Designing a minibinder against a Eubacteriales nucleotidyl transferase domain protein

The starting design is an 87-residue minibinder that lays two helices against its target, a polymerase nucleotidyl transferase domain-containing protein from Eubacteriales.

Target sequence: MVRKESEIINEIGRLVQSLKKNIKVDSVILFGSYAKGTAVEDSDVDIAVISPEFGQNPLKDKQLIYRTIIKENIEPYFEIHTFTPSELKASNSYFISEIRSTGKKICTDSV

Starting binder: HLSPEELRERANLRLAVRYFEEFIREFQREMREFRDSDPARVAELREIFDDELAEFVARAEKQRARGILDEDLEEAVEDVIARARAQ

Folding the sequences together gives this model.
């Protein structure tokens, strides 16, 4: 089933609300098939979570994301990537460049 | 056989297995980077890994006791735990 954007935004809001208890969250970017309008029934929802606190201990970053998903019973369709603001701005990675050029920044202030 | 809620919990555990596999791979990468250069970081990494393994095992056992694991998920859970314990 292709997800409605409003459902995705609501779930991102739940994720961000919980993450903010532990780290600063600068932004979340929806990218991939859902951002491009090419999603099909079994597509994961690709999101990038941007925090200046990521990258210092990548294993701890993954632990935090994992525990947040489980604790909040977040819908199992997210594929979550983590970046710093510096990585998002400056990286020459083809992957990150695609996020910058095609991604939709998600406003979560009204959570 | 399962309720909609129980089917969702099965799907969430299957997702947790995928994330835990990525977690093991990240642990392996970090250990390769710091094993020879930063013993304090190695000790921290081990603590984080062991703690998360204990949490994963506890959650899998809880869900097994509730009868929500099917045969494929049981195998995936046992395999990822065995791989984690070999680290």
């Amino acid at each position: 089933m292709v997800r409605k954007e409003s459902e995705i935004i609501n779930e991102i809001g739940r994720l961000v609300q919980s993450l903010k208890k532990n780290i600063k969250v600068d932004s979340v970017i929806l990218f991939g098939s859902y951002a491009k309008g090419t999603a099909v029934e079994d597509s994961d929802v690709d999101i990038a979570v941007i925090s200046p606190e990521f990258g210092q201990n990548p294993l701890k970053d993954k632990q935090l994301i994992y525990r947040t998903i489980i604790k909040e019973n977040i819908e199992p369709y997210f594929e979550i990537h983590t970046f710093t603001p510096s990585e998002l701005k400056a990286s020459n990675s083809y992957f990150i460049s695609e996020i910058r050029s095609t991604g939709k920044k998600i406003c979560t202030d009204s959570v | 056989h399962l309720s909609p809620e129980e089917l969702r919990e099965r799907a969430n555990l299957r997702l947790a297995v995928r994330y835990f596999e990525e977690f093991i791979r990240e642990f392996q990468r970090e250990m390769r980077e710091f094993r020879d250069s930063d013993p304090a970081r190695v000790a921290e990494l081990r603590e984080i890994f062991d703690d998360e393994l204990a949490e994963f095992v506890a959650r899998a056992e809880k869900q097994r006791a509730r009868g929500i694991l099917d045969e494929d998920l049981e195998e995936a859970v046992e395999d990822v735990i065995a791989r984690a314990r070999a680290q």

The binder's first helix runs from the target's Pro76 loop past Tyr66 to Pro58 and Leu59. Its second helix follows the target's Leu59, Gln63, Arg67 and Ile70. All structures and all gains, losses and ties here are computed estimates, not measurements.

Each mutant is built from and compared with the template, the best design so far. Residues belong to the binder unless marked as the target's.

1. Tyr19 rests on the target's Tyr66 and Ile69 and hydrogen-bonds to its Phe78 backbone, Phe23 covers the target's Leu59, Lys62 and Gln63, and Arg29 grazes its Lys62. Do Tyr19Phe, Phe23Gln and Arg29Glu make the association less stable? Prediction: yes, less stable. The pose shifts, Phe19 keeps only the target's Tyr66, Gln23 leaves its patch and Glu29 has no steady partner. Losing a hydroxyl and a hydrophobic ring may both matter.

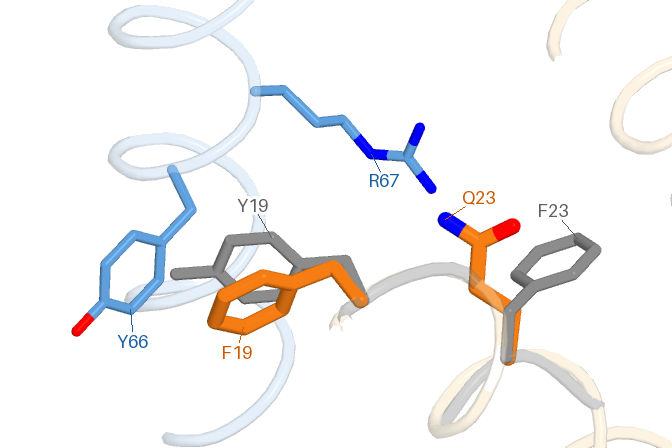
Tyr19Phe and Phe23Gln near the target's Tyr66 and Arg67, with the old binder laid onto the new pose, old side chains gray, new ones orange and target residues blue. These views use one predicted model apiece and draw its polar contacts as dashes; the text counts only contacts that most of the models share.

2. Glu26 lies against the target's Pro58, Leu59 and Lys62, and Glu30 against its Pro58. Would Glu26Asp and Glu30Gln tighten or loosen the grip? Prediction: loosen it. Asp26 forms a salt bridge with the target's Lys62, but both positions give up close packing, which the charge pair apparently cannot repay.

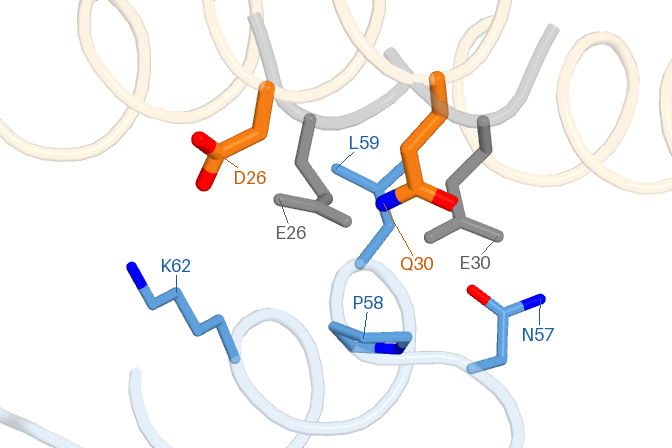
Glu26Asp and Glu30Gln with the target's Asn57, Pro58, Leu59 and Lys62.

3. Asn12 hydrogen-bonds to the target's Asn73, while Glu22 skims its Lys62 and Glu26 packs there. Sort Asn12Asp, Glu22Ala and Glu26Lys together: stronger binder, weaker binder or no change? Prediction: a much weaker binder, with no reliable pose. Lys26 could repel the target's Lys62, though no substitution is tested alone.

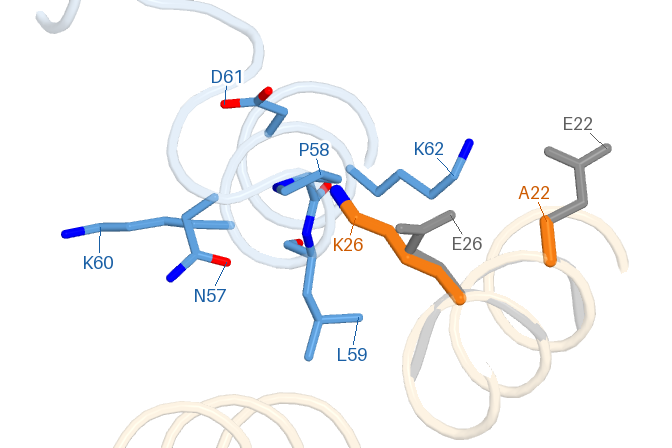
Glu26Lys and Glu22Ala laid onto the template's pose, near the target's Pro58, Leu59 and Lys62.

4. Leu15 touches the target's Pro76, Glu30 its Pro58, and Glu44 hydrogen-bonds to its Asn57. Do Leu15Tyr, Glu30Asp and Glu44Val destabilize the complex? Prediction: yes. Tyr15 reaches widely, taking over the target's Ile69 and Phe78 backbone from Tyr19, while Asp30 and Val44 lose their predecessors' contacts. The new ring may largely be displacing a neighbor.

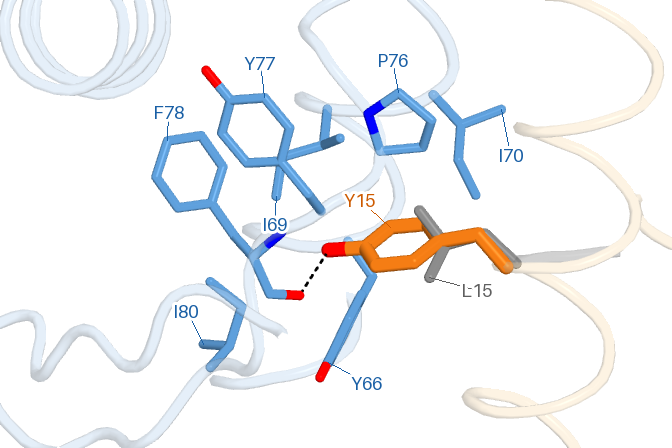
Leu15Tyr with the target's Tyr66, Ile69, Ile70, Pro76 and Phe78.

5. Ile48 sits on the target's Leu59, Lys60 and Gln63, Glu52 engages its Gln63, Tyr66 and Arg67, and Arg59 meets its Ile70. Would Ile48Val, Glu52Lys and Arg59Leu tighten or loosen the grip? Prediction: loosen it greatly, leaving no dependable pose. One plausible cause is that Lys52 turns a salt bridge with the target's Arg67 into repulsion.

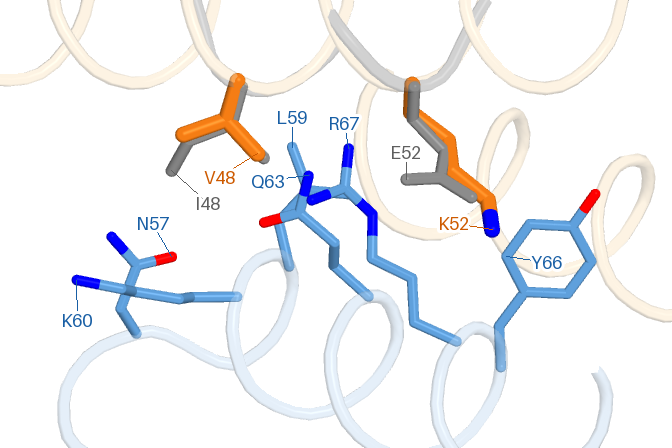
Ile48Val and Glu52Lys laid onto the template's pose, near the target's Leu59, Lys60, Gln63 and Arg67.

6. Tyr19 spans the target's Tyr66, Ile69 and Phe78 backbone. Is Tyr19His a stronger binder, a weaker one or unchanged? Prediction: a weaker binder. His19 packs and hydrogen-bonds with the target's Tyr66 but loses the other partners. Like phenylalanine, it probably lacks the reach that tyrosine's hydroxyl provides.

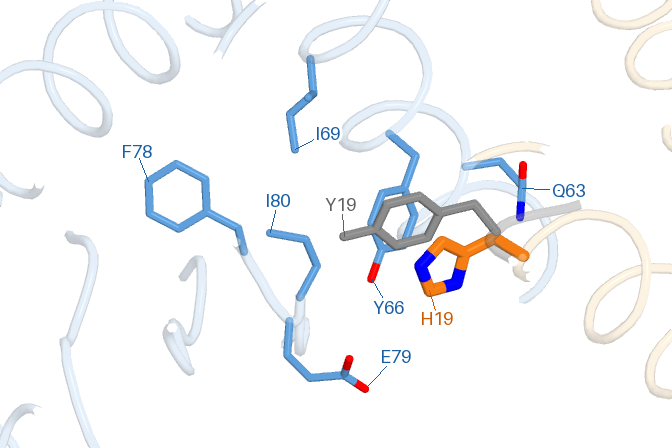
Tyr19His with the target's Tyr66, Ile69 and Phe78.

7. Leu45, on the second helix, touches the target's Leu59. Does Leu45Trp make the association less stable? Prediction: yes, far less stable, and the binder cannot be placed with confidence. The large indole probably does not fit among the side chains surrounding the target's Leu59.

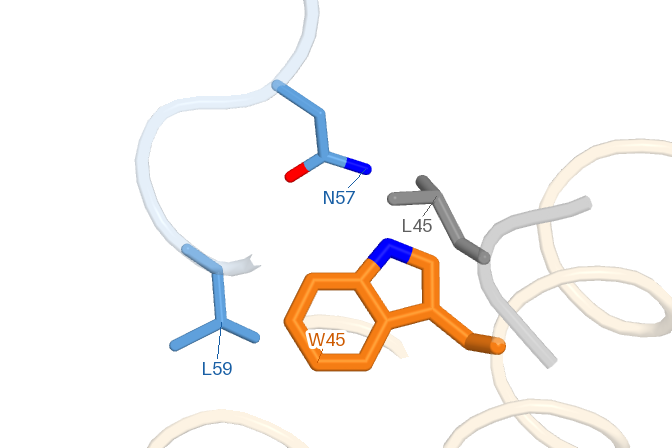
Leu45Trp with the target's Asn57 and Leu59.

8. Would Leu45Ser, at that same contact with the target's Leu59, tighten or loosen the grip? Prediction: neither, likely. Ser45 hydrogen-bonds to the target's Asn57 as Glu44 lets go of it. This position seems to tolerate a small polar group better than added bulk. The template keeps leucine.

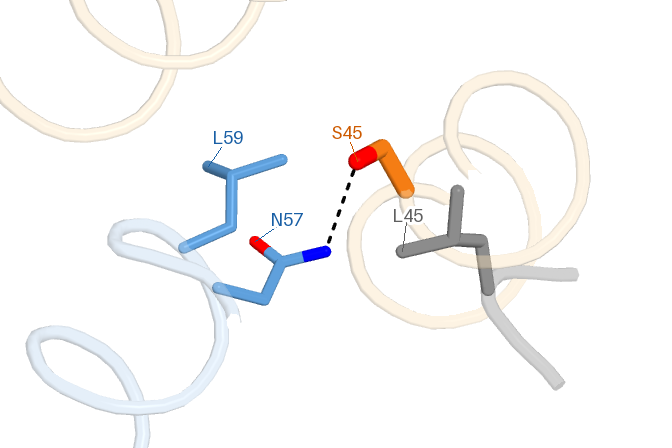
Leu45Ser with the target's Asn57 and Leu59.

9. Phe23 lies over the target's Leu59, Lys62 and Gln63, and Glu52 bonds to its Gln63 and Arg67. Where do Phe23Asn and Glu52Thr fall: stronger, weaker or no change? Prediction: much weaker, with no trustworthy pose. Removing hydrophobic cover and a salt bridge together may undermine both helices.

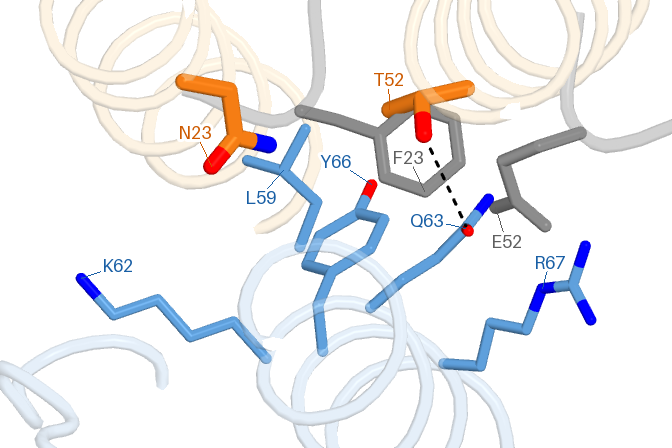
Phe23Asn and Glu52Thr with the target's Leu59, Lys62, Gln63 and Arg67.

10. Phe23 and Glu26 share the target's Leu59 and Lys62. Do Phe23Tyr and Glu26Met destabilize the complex? Prediction: yes, sharply, and the pose becomes uncertain. An added hydroxyl might crowd the site, or the lost acid might matter; no contacts are available to decide.

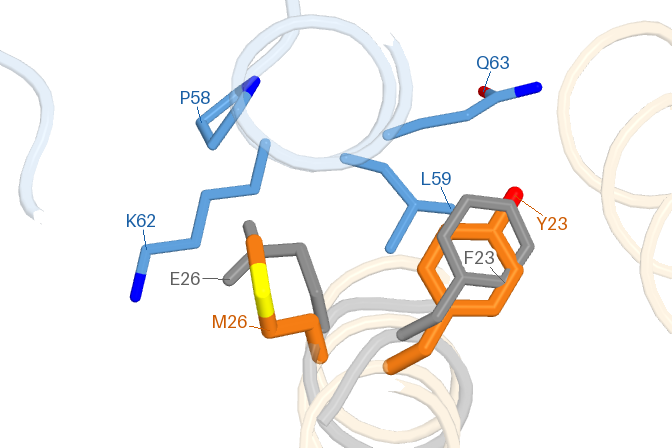
Phe23Tyr and Glu26Met with the target's Pro58, Leu59, Lys62 and Gln63.

11. Glu30 rests on the target's Pro58, and Ile48 on its Leu59, Lys60 and Gln63. Would Glu30Lys and Ile48Met tighten or loosen the grip? Prediction: loosen it greatly. Lys30 only brushes the target's Pro58, Met48 trades its Gln63 for its Asn57, and Tyr19 and Glu26 lose packing. The pair seems to unsettle the first helix.

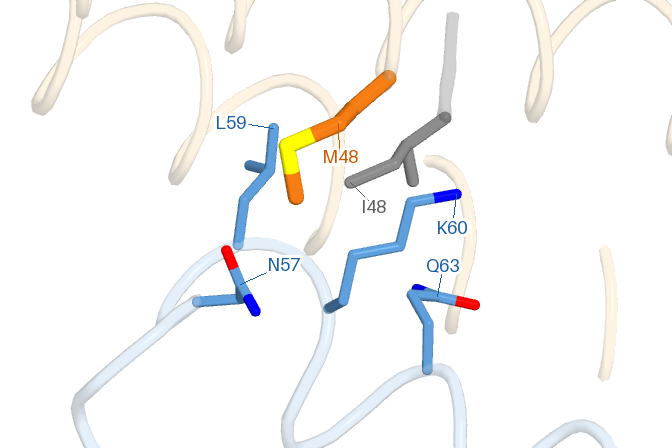
Ile48Met with the target's Asn57, Leu59, Lys60 and Gln63.

12. Glu55 grazes the target's Arg67, Arg59 leans on its Ile70, and the binder's own Gln63 has no steady partner. Sort Glu55Phe, Arg59Tyr and Gln63Tyr: stronger, weaker or no change? Prediction: a stronger binder. Phe55 packs against the target's Arg67, Ile70 and Lys71, Tyr59 keeps its Ile70, and Tyr63 still makes no lasting contact. Aromatic rings plausibly suit the isoleucine and the hydrocarbon stems of the basic residues, though credit cannot be divided. All three enter the template.

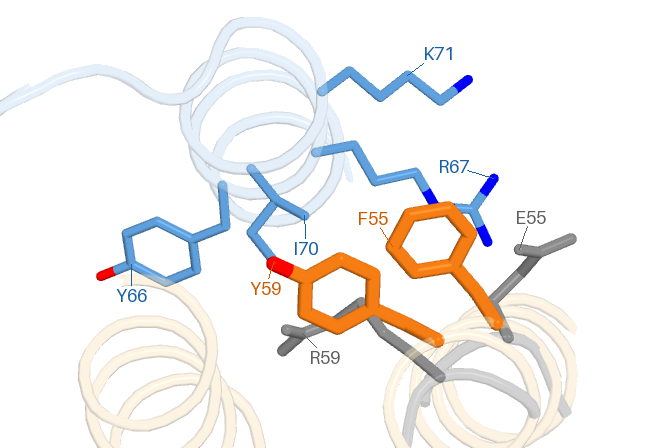
Glu55Phe and Arg59Tyr with the target's Arg67, Ile70 and Lys71.

13. In this template, Glu30 touches the target's Pro58 and hydrogen-bonds to its Leu59 backbone. Does Glu30Lys alone make the association less stable? Prediction: yes. Lys30 keeps the packing but loses the bond, probably because its amine cannot accept one from a backbone NH. Arg41 also releases the target's Gln56 backbone.

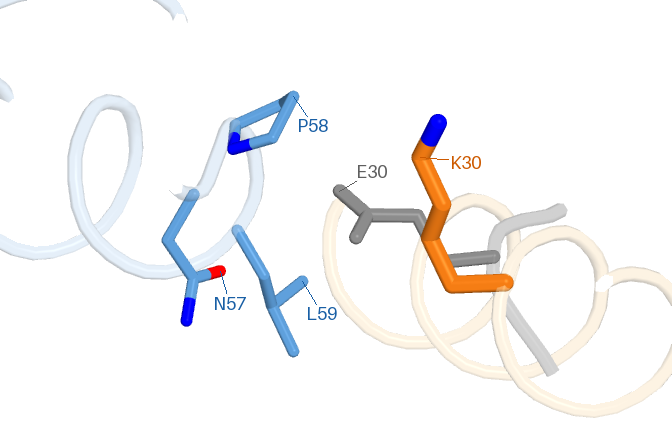
Glu30Lys with the target's Asn57, Pro58 and Leu59.

14. Phe27 packs against the target's Leu59. Would Phe27Leu tighten or loosen the grip? Prediction: loosen it. Leu27 scarcely reaches that leucine, and Tyr19 loses the target's Ile69 and Phe78 backbone. The longer ring may help keep the whole helix seated.

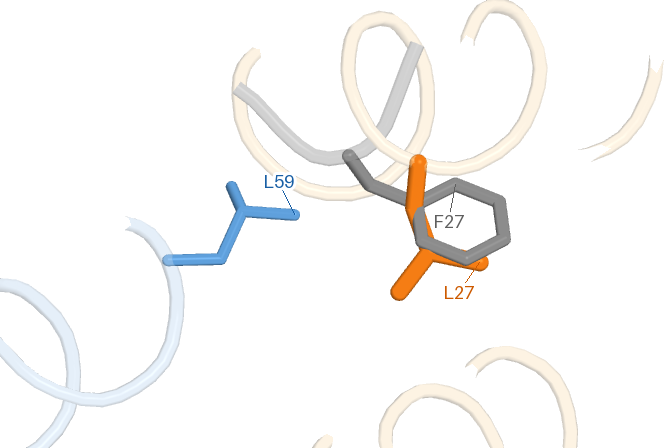
Phe27Leu with the target's Leu59.

15. Phe23 now contacts the target's Leu59 and Gln63. Is Phe23Trp stronger, weaker or unchanged? Prediction: a weaker binder. Trp23 packs on the target's Leu59 and Lys62 and hydrogen-bonds to its Leu59 backbone, but leaves its Gln63. The contacts do not clearly explain the drop; bulk may be the problem.

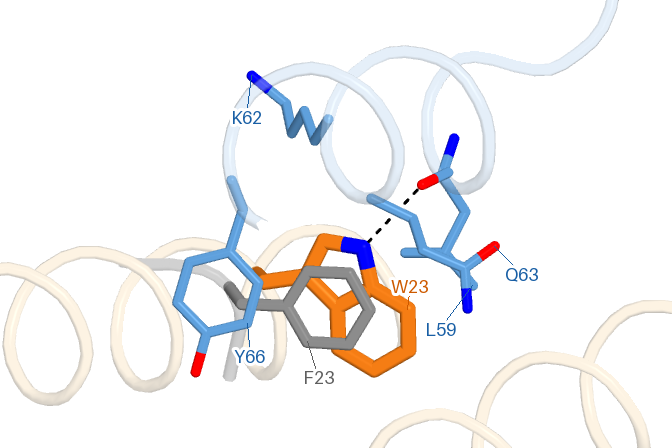
Phe23Trp with the target's Leu59, Lys62, Gln63 and Tyr66.

16. Asn12 hydrogen-bonds to the target's Asn73, and Phe23 covers its Leu59 and Gln63. Do Asn12Arg and Phe23Leu destabilize the complex? Prediction: no, it becomes more stable. Arg12 lies along the target's Asn73 and Pro76, Leu23 keeps the ring's partners, and Arg18 gains a salt bridge to the target's Asp44. A compact hydrophobe may seat better at 23, but either substitution could be responsible. Both join the template.

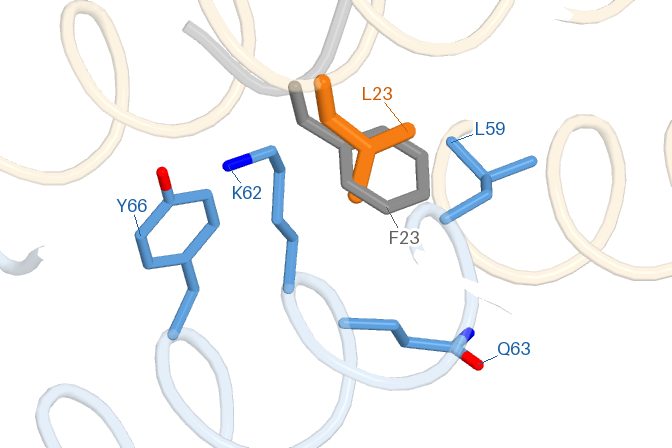
Phe23Leu with the target's Leu59, Lys62, Gln63 and Tyr66.

17. Glu30 holds the target's Pro58 and Leu59 backbone, and Glu52 its Gln63 and Arg67. Would Glu30Trp and Glu52Ser tighten or loosen the grip? Prediction: loosen it. Trp30 keeps the packing without the backbone bond, and Ser52 keeps the hydrogen bond without the salt bridge. Both carboxylates may be doing useful work.

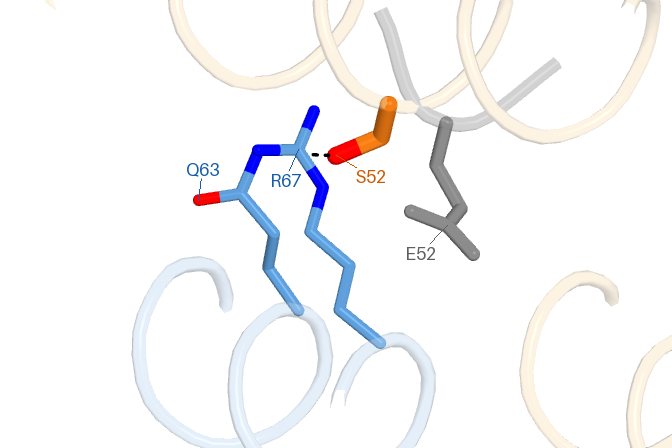
Glu52Ser with the target's Gln63 and Arg67.

18. Glu22 now packs against the target's Tyr66 and Lys62, forming a salt bridge with the latter. Sort Glu22Arg: stronger, weaker or no change? Prediction: a stronger binder. Arg22 stays on the target's Tyr66 and pairs with its Glu79 instead, while Leu15, Arg18 and Tyr19 gain its Tyr77. Arg18 loses its salt bridge, but closer engagement with this loop and strand seems to outweigh that. The substitution is kept.

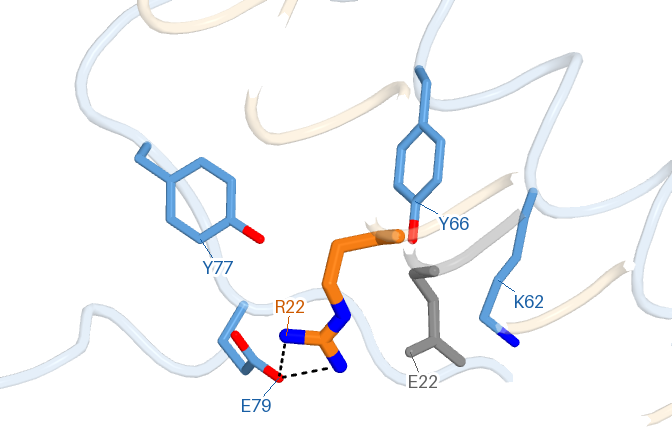
Glu22Arg with the target's Lys62, Tyr66, Tyr77 and Glu79.

The best design carries Asn12Arg, Glu22Arg, Phe23Leu, Glu55Phe, Arg59Tyr and Gln63Tyr. It is predicted to bind far better than the start, with a confidently modelled interface.

Final binder: HLSPEELRERARLRLAVRYFERLIREFQREMREFRDSDPARVAELREIFDDELAFFVAYAEKYRARGILDEDLEEAVEDVIARARAQ

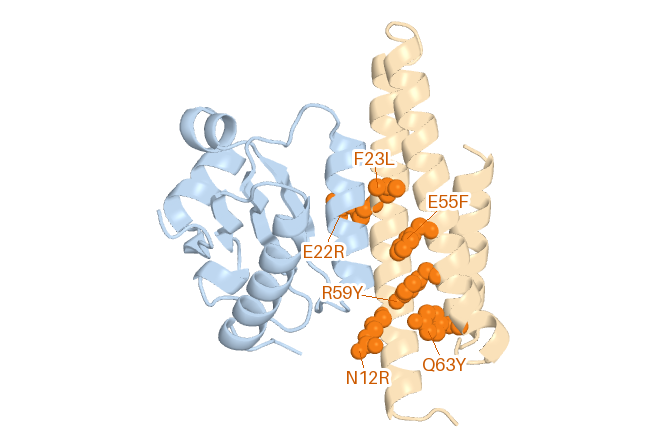
The final complex, with the target pale blue, the binder pale orange and side chains that differ from the start as orange spheres.

The predictions favor hydrophobic cover around the target's Leu59, with phenylalanine at binder position 27, leucine at 23 and isoleucine at 48. They favor tyrosine at 19 to reach the target's Phe78 backbone, arginine at 22 to pair with its Glu79, and glutamate at 30 to meet its Leu59 backbone. Support is less direct for glutamate at 26 and 52, arginine at 12, and aromatic rings at 55 and 59 over the target's Ile70, since these positions, like 48, change only in combinations.

They disfavor tryptophan at 23 or 45, lysine at 30 and shorter side chains at 19 or 27. Mutants with polar residues at 23, or lysine at 26 or 52, also fare poorly in the models, though always alongside other substitutions.